Antibody variants against the ribonuclease VapC

The starting design was an antibody Fv that sat against a largely helical face of the bacterial ribonuclease VapC, held there mainly by its heavy-chain loops. All structures and binding outcomes described here were predicted by computation, and none was measured in an experiment.

Target sequence: MIVVDSYGWIEYFADGPLSDKYQKYITNPEDILTPVIVVYEVYKKVKRERGEKAALVVLAHINQTNIVPLDETLAVKAADVALEFKLPMADAIVYATAIVKNCKVATSDPHFKKLPHVIFVE

Starting design: VH: EVQLVESGGGLVQPGGSLRLSCAASGFTSLDPLMNWVRQAPGKGLEWVGEIINTKVYETTHYAESVKGRFTISRDDSKNSLYLQMNSLKTEDTAVYYCARFPYRMREGILVSSADSPWGQGTTVTVSS VL: DIVMTQTPLSLSVTPGQPASISCKSSQSLVSSDGVTRLNWVLQKPGQSPQRLIYEASNRSSGVPDRFSGSGSGTDFTLKISRVEAEDVGVYYCMQNLKLPTFGQGTKLEIK

Structure prediction before any mutation:
């Protein structure tokens, strides 16, 4: 099981410079945990930049993964890690999901680079 | 690999109705984006419509020539795509294909899903 | 709707010789992400259509190297470097930038 952050999904869908490096984490949707905030961020960005059809296609693909809702347990954990590591709310929810589910985050976000439970993709 | 098989074609009179089915075979589900395409005898390919299922939304679009008369639906529990055709005209006589039009995300994914993206077709004849 | 215009509508080629098919769209097929939404489809006699080229220049799996696509914006070309007997059929260009539309088709025959 692995968490892929919003940047990793965008990089993959756009066939960006790091797309091949993210592909190995995205190949099996059943092995991916997706915090619902990632769904929000990816759908919003794709819809803004590429329109509704592209956003619906991307949403359909992400919904093949294991969607993790923001419940009270996860929200409290996210608040704790946000304070401890000075993370923005969305990053904290993503990171907290990995901790609670005992797995790692695949990300290129510098906020995560030196944290445990992280596979830094560069 | 997904294999698509159309069925439900036949002979129908103008003004009649017909429901086509497209079944995906193999171990995978239907693609989130599915299409119907038709080919009249001796003519080229014509797109009929599309359906996108995101699990949150289901969105359809139709060619102007069929809008208001044709309805695309799907049942993912049966891995099946449907085309309900009402108020049929002689101009609707064609071979009907269900097809995947991959929205490019990565070459490897598209290549794998596109090896046989079209079904074999089912024939609809609208004749007086 | 985006109109796709193919030329020629029919092409007769001696085996081993090159072939070239042109497709012109009524508007640019470049999406906002820089991707060109142009496909080439082959329908061999008695068979269902199959995709040859996607995104203007990428060959689909199993398509021989003798097929190549090029072009940008509104003008596109499919080339076959050496036509073989198995290449007989009708070639369509198709766009999926907006609601999909097909060209009229180009019938390729062997002399």
């Amino acid at each position: 099981m692995i968490v892929v952050d919003s940047y990793g999904w965008i990089e993959y869908f756009a066939d960006g410079p790091l797309s091949d490096k993210y592909q190995k984490y995205i190949t099996n949707p059943e092995d991916i945990l997706t915090p619902v905030i990632v769904v929000y961020e990816v759908y919003k960005k794709v819809k803004r930049e590429r329109g509704e059809k592209a956003a619906l296609v991307v949403l359909a693909h992400i919904n093949q993964t294991n969607i993790v809702p923001l419940d009270e347990t996860l929200a409290v954990k996210a608040a704790d890690v946000a304070l401890e590591f000075k993370l923005p709310m969305a990053d904290a929810i993503v990171y907290a999901t990995a901790i609670v589910k005992n797995c790692k985050v695949a990300t290129s976000d510098p906020h995560f680079k030196k944290l445990p439970h992280v596979i830094f993709v560069e | 690999e997904v294999q698509l098989v159309e069925s439900g074609g036949g002979l129908v009179q103008p003004g009649g109705s017909l429901r086509l089915s497209c079944a995906a075979s193999g171990f995978t589900s239907l693609d989130p984006l599915m299409n119907w395409v038709r080919q009249a005898p001796g003519k080229g390919l014509e797109w009929v419509g599309e359906i996108i299922n995101t699990k949150v939304y289901e969105t359809t679009h139709y060619a102007e020539s069929v809008k208001g008369r044709f309805t695309i639906s799907r049942d993912d529990s049966k891995n099946s795509l449907y085309l309900q055709m009402n108020s049929l005209k002689t101009e609707d006589t064609a071979v009907y294909y269900c097809a995947r039009f991959p929205y490019r995300m990565r070459e490897g994914i598209l290549v794998s899903s596109a090896d046989s993206p079209w079904g074999q077709g089912t024939t609809v004849t609208v004749s007086s | 709707d985006i109109v796709m215009t193919q030329t020629p509508l029919s092409l007769s080629v001696t085996p081993g010789q090159p072939a070239s098919i042109s497709c012109k769209s009524s508007q640019s097929l470049v999406s906002s992400d820089g991707v060109t939404r142009l496909n080439w489809v082959l329908q061999k006699p008695g068979q269902s259509p199959q995709r040859l080229i996607y995104e203007a220049s990428n060959r689909s799996s199993g398509v021989p190297d003798r097929f190549s696509g090029s072009g940008s914006g509104t003008d596109f070309t499919l080339k076959i470097s050496r036509v073989e007997a198995e290449d007989v059929g009708v070639y369509y260009c198709m766009q999926n930038l907006k609601l999909p539309t097909f060209g009229q088709g180009t019938k390729l025959e062997i002399k």

Residues are numbered sequentially along each chain rather than by an antibody scheme. Binder residues are marked heavy or light, and all others belong to VapC.

In CDR-H2, heavy Ile52 and heavy residues 54 to 57 covered the target's Leu56, Leu59, Ala60 and Asn63, while heavy Pro32 of CDR-H1 also met Ala60. Heavy Glu50 formed a salt bridge with Lys53. In CDR-H3, heavy Tyr103 rested on Val57, heavy Arg106 and heavy Ile109 lay against Tyr12, and the arginine also paired with Asp15 and Asp20. Light Asp33 leaned on Arg50.

The first variant, light P100Y in CDR-L3, increased predicted affinity. Proline had made no steady contact, whereas the longer tyrosine formed a hydrogen bond to the target's Lys53. That bond plausibly helped, although the pose also shifted and heavy Arg106 lost its contacts with Tyr12, Asp15 and Ser19. This variant became the running best.

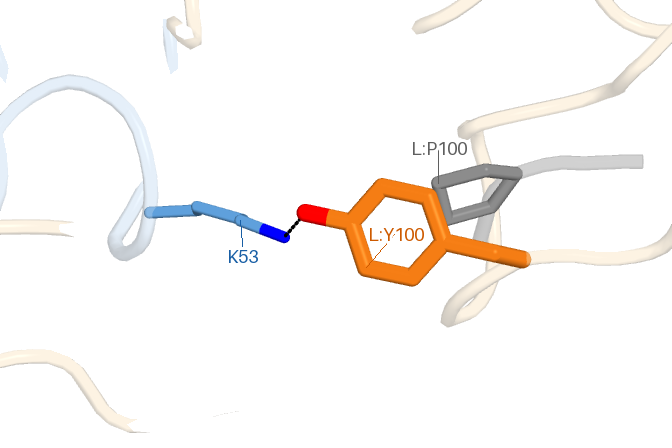
Light P100Y is shown with target Lys53, with the old side chain in gray, the new one in orange and the target in blue. The close-ups each come from a single predicted structure, whose polar contacts are dashed; some don't hold up in repeat predictions, and the text doesn't count them.

With heavy I109R in CDR-H3, predicted affinity decreased. Isoleucine had grazed Tyr12 and Phe13, while arginine grazed Arg50. Heavy Gly108 gained a backbone hydrogen bond to Arg50 and heavy Leu110 met Ala54, but heavy Tyr103 left Ala54 and Val57. The lost packing, or the approach of like charges, may have outweighed the gains. Isoleucine was retained.

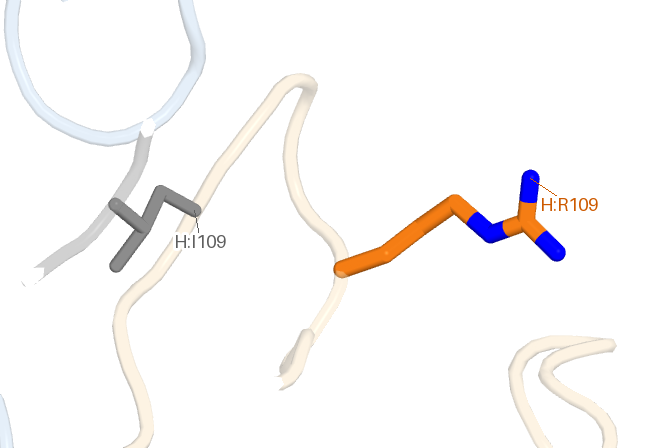
Heavy I109R is shown with the old binder laid onto the new pose and no target residue near enough to draw.

Light D33Y in CDR-L1 decreased predicted affinity and was set aside. Both side chains lay against Arg50, though the pose shifted. A carboxylate probably suited this positively charged neighbor better than a bulky, neutral ring did.

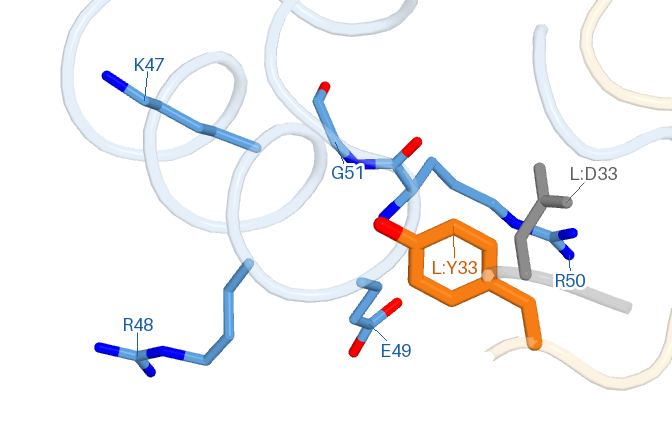
Light D33Y is shown beside target Lys47, Arg48, Glu49, Arg50 and Gly51.

Heavy Y103G brought a large decrease in predicted affinity. The CDR-H3 tyrosine had covered Lys53, Ala54 and Val57, and with glycine the complex could not be modelled confidently. Removing the ring and loosening the backbone could both have contributed. Tyrosine stayed.

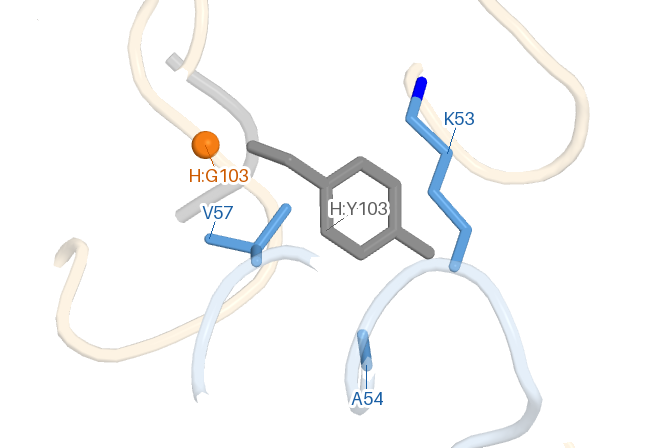
Heavy Y103G is shown with target Lys53, Ala54 and Val57.

For heavy K55P in CDR-H2, predicted affinity decreased, so lysine was kept. It had rested against Asn63, whereas the proline variant gave no reliable pose. Proline restricts the backbone and lacks an amide hydrogen, so it may have distorted the loop.

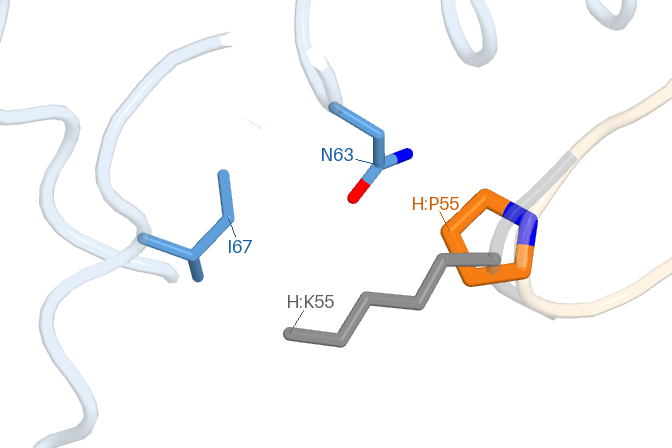
Heavy K55P is shown with target Asn63 and Ile67.

Heavy L33F in CDR-H1 increased predicted affinity and joined the running best. Leucine had only brushed Lys53, but phenylalanine settled against both Lys53 and Val57. A broad ring likely suited the nonpolar surface formed by valine and the hydrocarbon stem of lysine. The pose shifted too, bringing backbone hydrogen bonds from heavy Glu107 to Asp15 and from heavy Gly108 to the Phe13 backbone. Meanwhile, heavy Tyr103 withdrew from Ala54 and Val57, and heavy Met105 from Arg50.

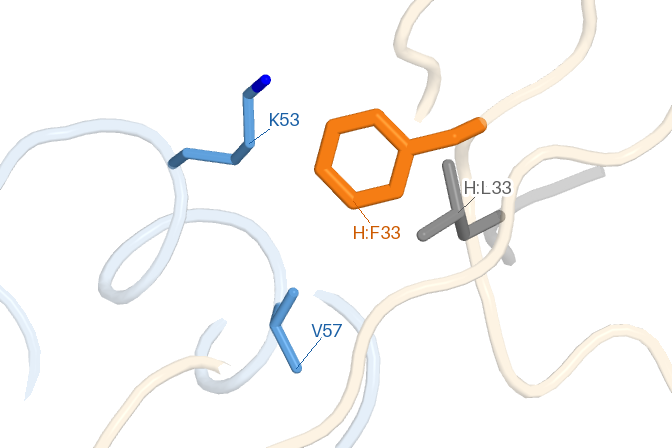
Heavy L33F is shown with target Lys53 and Val57.

The next variant combined heavy L30S/Y57R, and predicted affinity increased. At heavy position 30 in CDR-H1, leucine had skimmed Gln64, and serine remained only loosely near Ala60, His61 and Gln64. In CDR-H2, heavy Tyr57 had contacted Leu56 and hydrogen-bonded to Glu52. Arginine preserved the Leu56 contact, formed a salt bridge with Glu52 and added a hydrogen bond to Tyr43. Charge pairing offered a reasonable explanation, but neither substitution was tried alone. Both were carried forward.

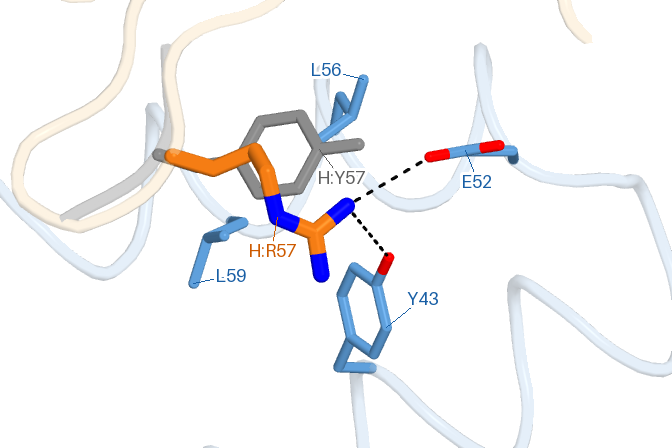
Heavy Y57R is shown with target Tyr43, Glu52, Leu56 and Leu59.

Heavy L110D in CDR-H3 sharply decreased predicted affinity and was dropped. Leucine had lain across Lys53, Ala54 and Val57, while aspartate found no lasting partner, probably because burying a charge on that patch was costly. The backbone bonds to Asp15 and Phe13 also disappeared, and new packing by heavy Val56, heavy Tyr103 and heavy Met105 did not compensate.

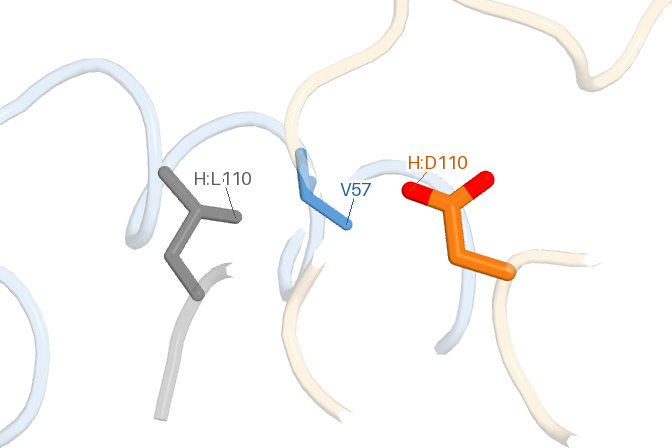
Heavy L110D is shown with target Val57, with the old binder laid onto the new pose.

Together, heavy F33M/R106H decreased predicted affinity, and neither was kept. Methionine held on to Lys53 but lost the ring's contact with Val57. Heavy Arg106 had been only marginally in touch with Phe13 and Asp15, and histidine merely grazed Asp15. Lost packing or lost positive charge could have mattered, and the paired change did not separate them.

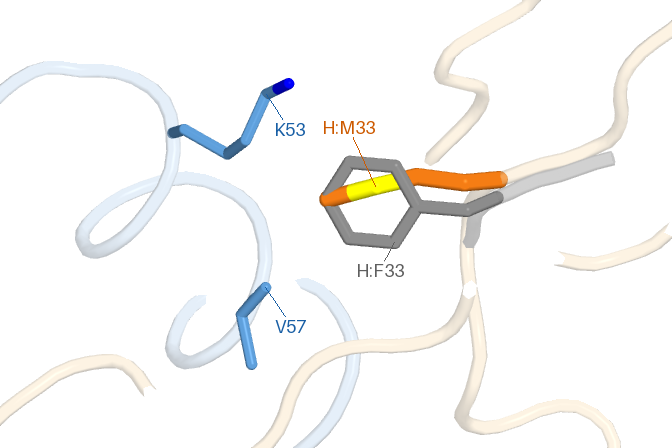
Heavy F33M is shown with target Lys53 and Val57.

Heavy S30I left predicted affinity essentially unchanged. Isoleucine fitted against His61 and Gln64, which serine had only skimmed, but extra nonpolar contact with these polar residues apparently offered little. The running best kept serine.

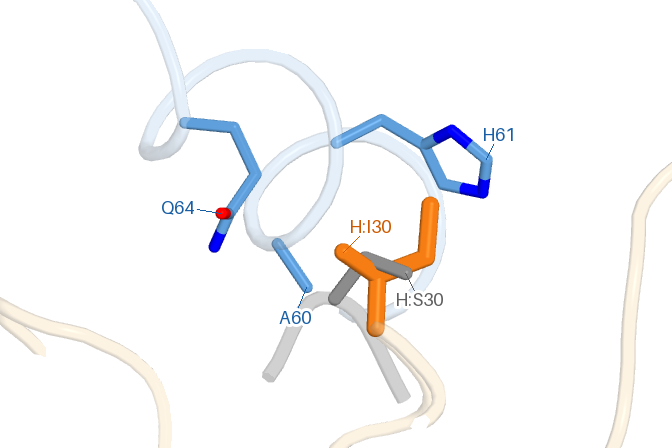
Heavy S30I is shown with target Ala60, His61 and Gln64.

With heavy F33Q, predicted affinity decreased steeply. Glutamine maintained neither of the ring's contacts with Lys53 and Val57, and a restored salt bridge between heavy Glu50 and Lys53 did not make up the difference. Alongside the leucine and methionine results, this suggested a need for a nonpolar side chain broad enough to reach Val57. Phenylalanine remained.

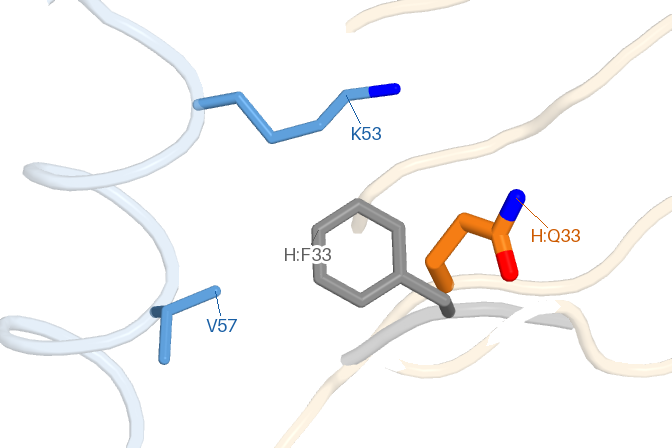
Heavy F33Q is shown with target Lys53 and Val57.

Heavy G108W greatly decreased predicted affinity and was discarded. Glycine had hydrogen-bonded through its backbone to Phe13 and Arg50, and tryptophan traded those bonds for packing against Phe13 and Val58. Heavy Tyr103 regained Val57, but heavy Met105 left Phe13, heavy Glu107 lost its bond to Asp15, and heavy Leu110 left Lys53. The loop probably needed glycine's small size to bring its backbone close.

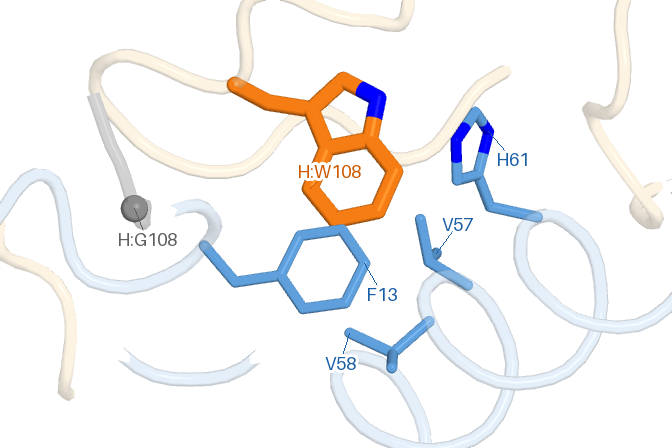
Heavy G108W is shown with target Phe13, Val57, Val58 and His61, with the old binder laid onto the new pose.

Heavy L110R produced a large decrease in predicted affinity. In place of leucine's contacts with Lys53, Ala54 and Val57, arginine met Tyr12, formed salt bridges with Asp15 and Asp20, and hydrogen-bonded to Ser19 and Gln23. Despite some new packing nearby, heavy Met105 lost Phe13 and heavy Glu107 lost Asp15. Since either charge at heavy position 110 fared poorly, nonpolar coverage of the helix seemed worth more than these polar bonds. Leucine stayed.

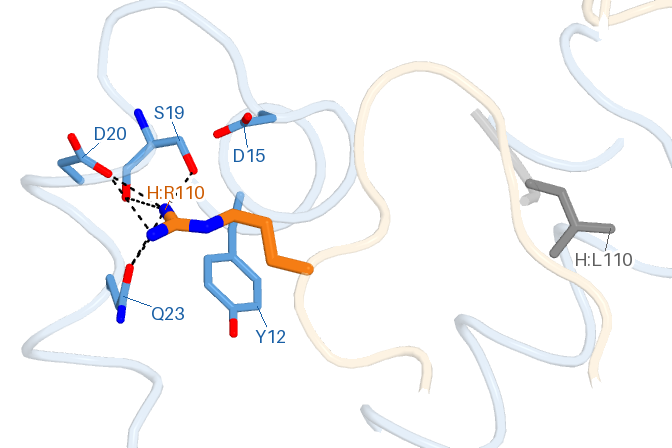
Heavy L110R is shown with target Tyr12, Asp15, Ser19, Asp20 and Gln23, with the old binder laid onto the new pose.

After heavy V56P in CDR-H2, predicted affinity was about the same. Valine had lightly touched Leu59 and Asn63, and proline brushed only Leu59. Heavy Thr54 picked up Leu56 as heavy Arg57 released it, and heavy Lys55 left Asn63. This peripheral position appeared to tolerate proline, but the substitution was not adopted.

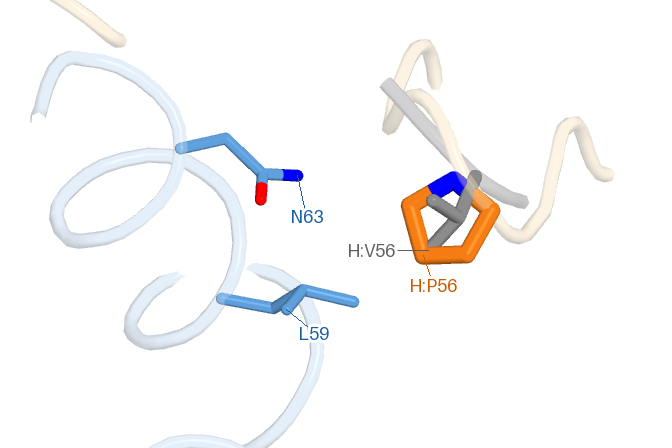
Heavy V56P is shown with target Leu59 and Asn63.

The CDR-H2 pair heavy T54L/R57V strongly decreased predicted affinity. Leucine added Leu56 to threonine's contacts with Leu59 and Ala60. Valine, however, only grazed Leu59 and gave up arginine's interactions with Tyr43, Glu52 and Leu56. Heavy Lys55 also left Asn63, and heavy Glu107 came close to the like-charged Asp15. Losing the salt bridge was a plausible cause, though neither substitution was isolated. Both were rejected.

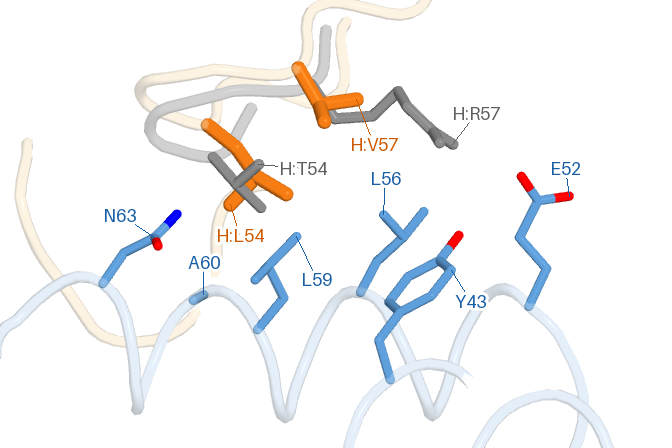
Heavy T54L/R57V is shown with target Tyr43, Glu52, Leu56, Leu59, Ala60 and Asn63.

Light N96D in CDR-L3 made no appreciable difference to predicted affinity and was not kept. Asparagine and aspartate alike scarcely reached Lys53, so the added negative charge was probably too poorly placed to form a useful pair.

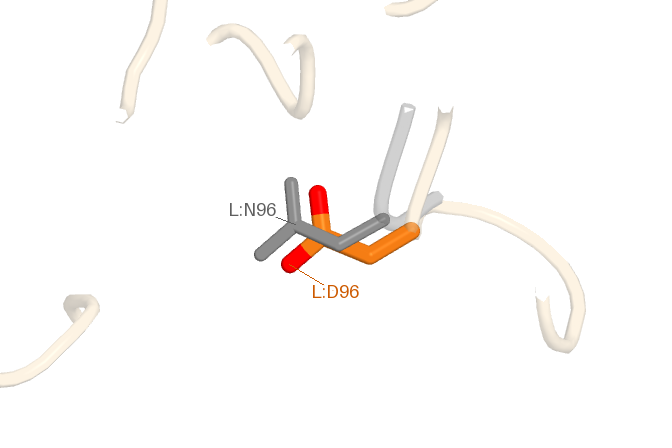
Light N96D is shown with no target residue near enough to draw.

The best design overall carried light P100Y and heavy L30S/L33F/Y57R. Its predicted affinity was far higher than that of the start, and its interface was modelled with confidence.

Final design: VH: EVQLVESGGGLVQPGGSLRLSCAASGFTSSDPFMNWVRQAPGKGLEWVGEIINTKVRETTHYAESVKGRFTISRDDSKNSLYLQMNSLKTEDTAVYYCARFPYRMREGILVSSADSPWGQGTTVTVSS VL: DIVMTQTPLSLSVTPGQPASISCKSSQSLVSSDGVTRLNWVLQKPGQSPQRLIYEASNRSSGVPDRFSGSGSGTDFTLKISRVEAEDVGVYYCMQNLKLYTFGQGTKLEIK

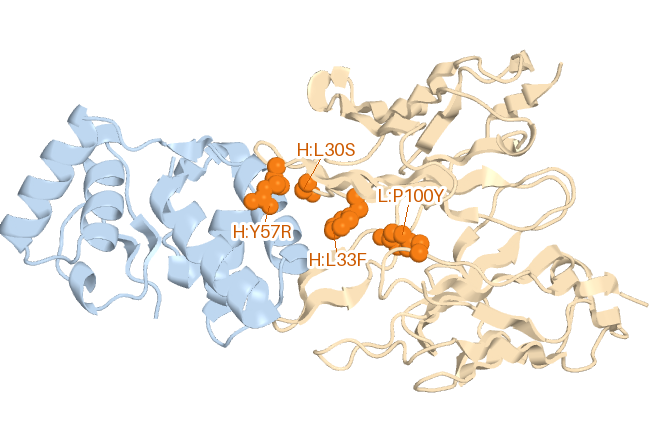
The whole final complex is shown with VapC in pale blue, the binder in pale orange and the side chains that differ from the start as orange spheres.

Taken together, the predictions favored nonpolar coverage of the target's Lys53, Ala54 and Val57, using an aromatic ring at heavy 33, tyrosine at heavy 103 and leucine at heavy 110. Heavy Pro32, heavy Ile52 and heavy Thr54 extended that coverage over Leu56, Leu59 and Ala60. Around this core, the favored design matched charges, with arginine at heavy 57 facing Glu52 and aspartate at light 33 facing Arg50. Glycine at heavy 108 appeared to let the CDR-H3 backbone bond to Phe13, Asp15 and Arg50. Tyrosine was preferred to proline at light 100, although its bond to Lys53 was not among the final design's main contacts.

Heavy positions 30 and 56 and light position 96 were indifferent to the single substitutions tried. The predictions argued against a charge at heavy 110, a polar side chain at heavy 33, bulk at heavy 108, glycine at heavy 103, arginine at heavy 109, proline at heavy 55, and giving up the charged partners of Glu52 and Arg50.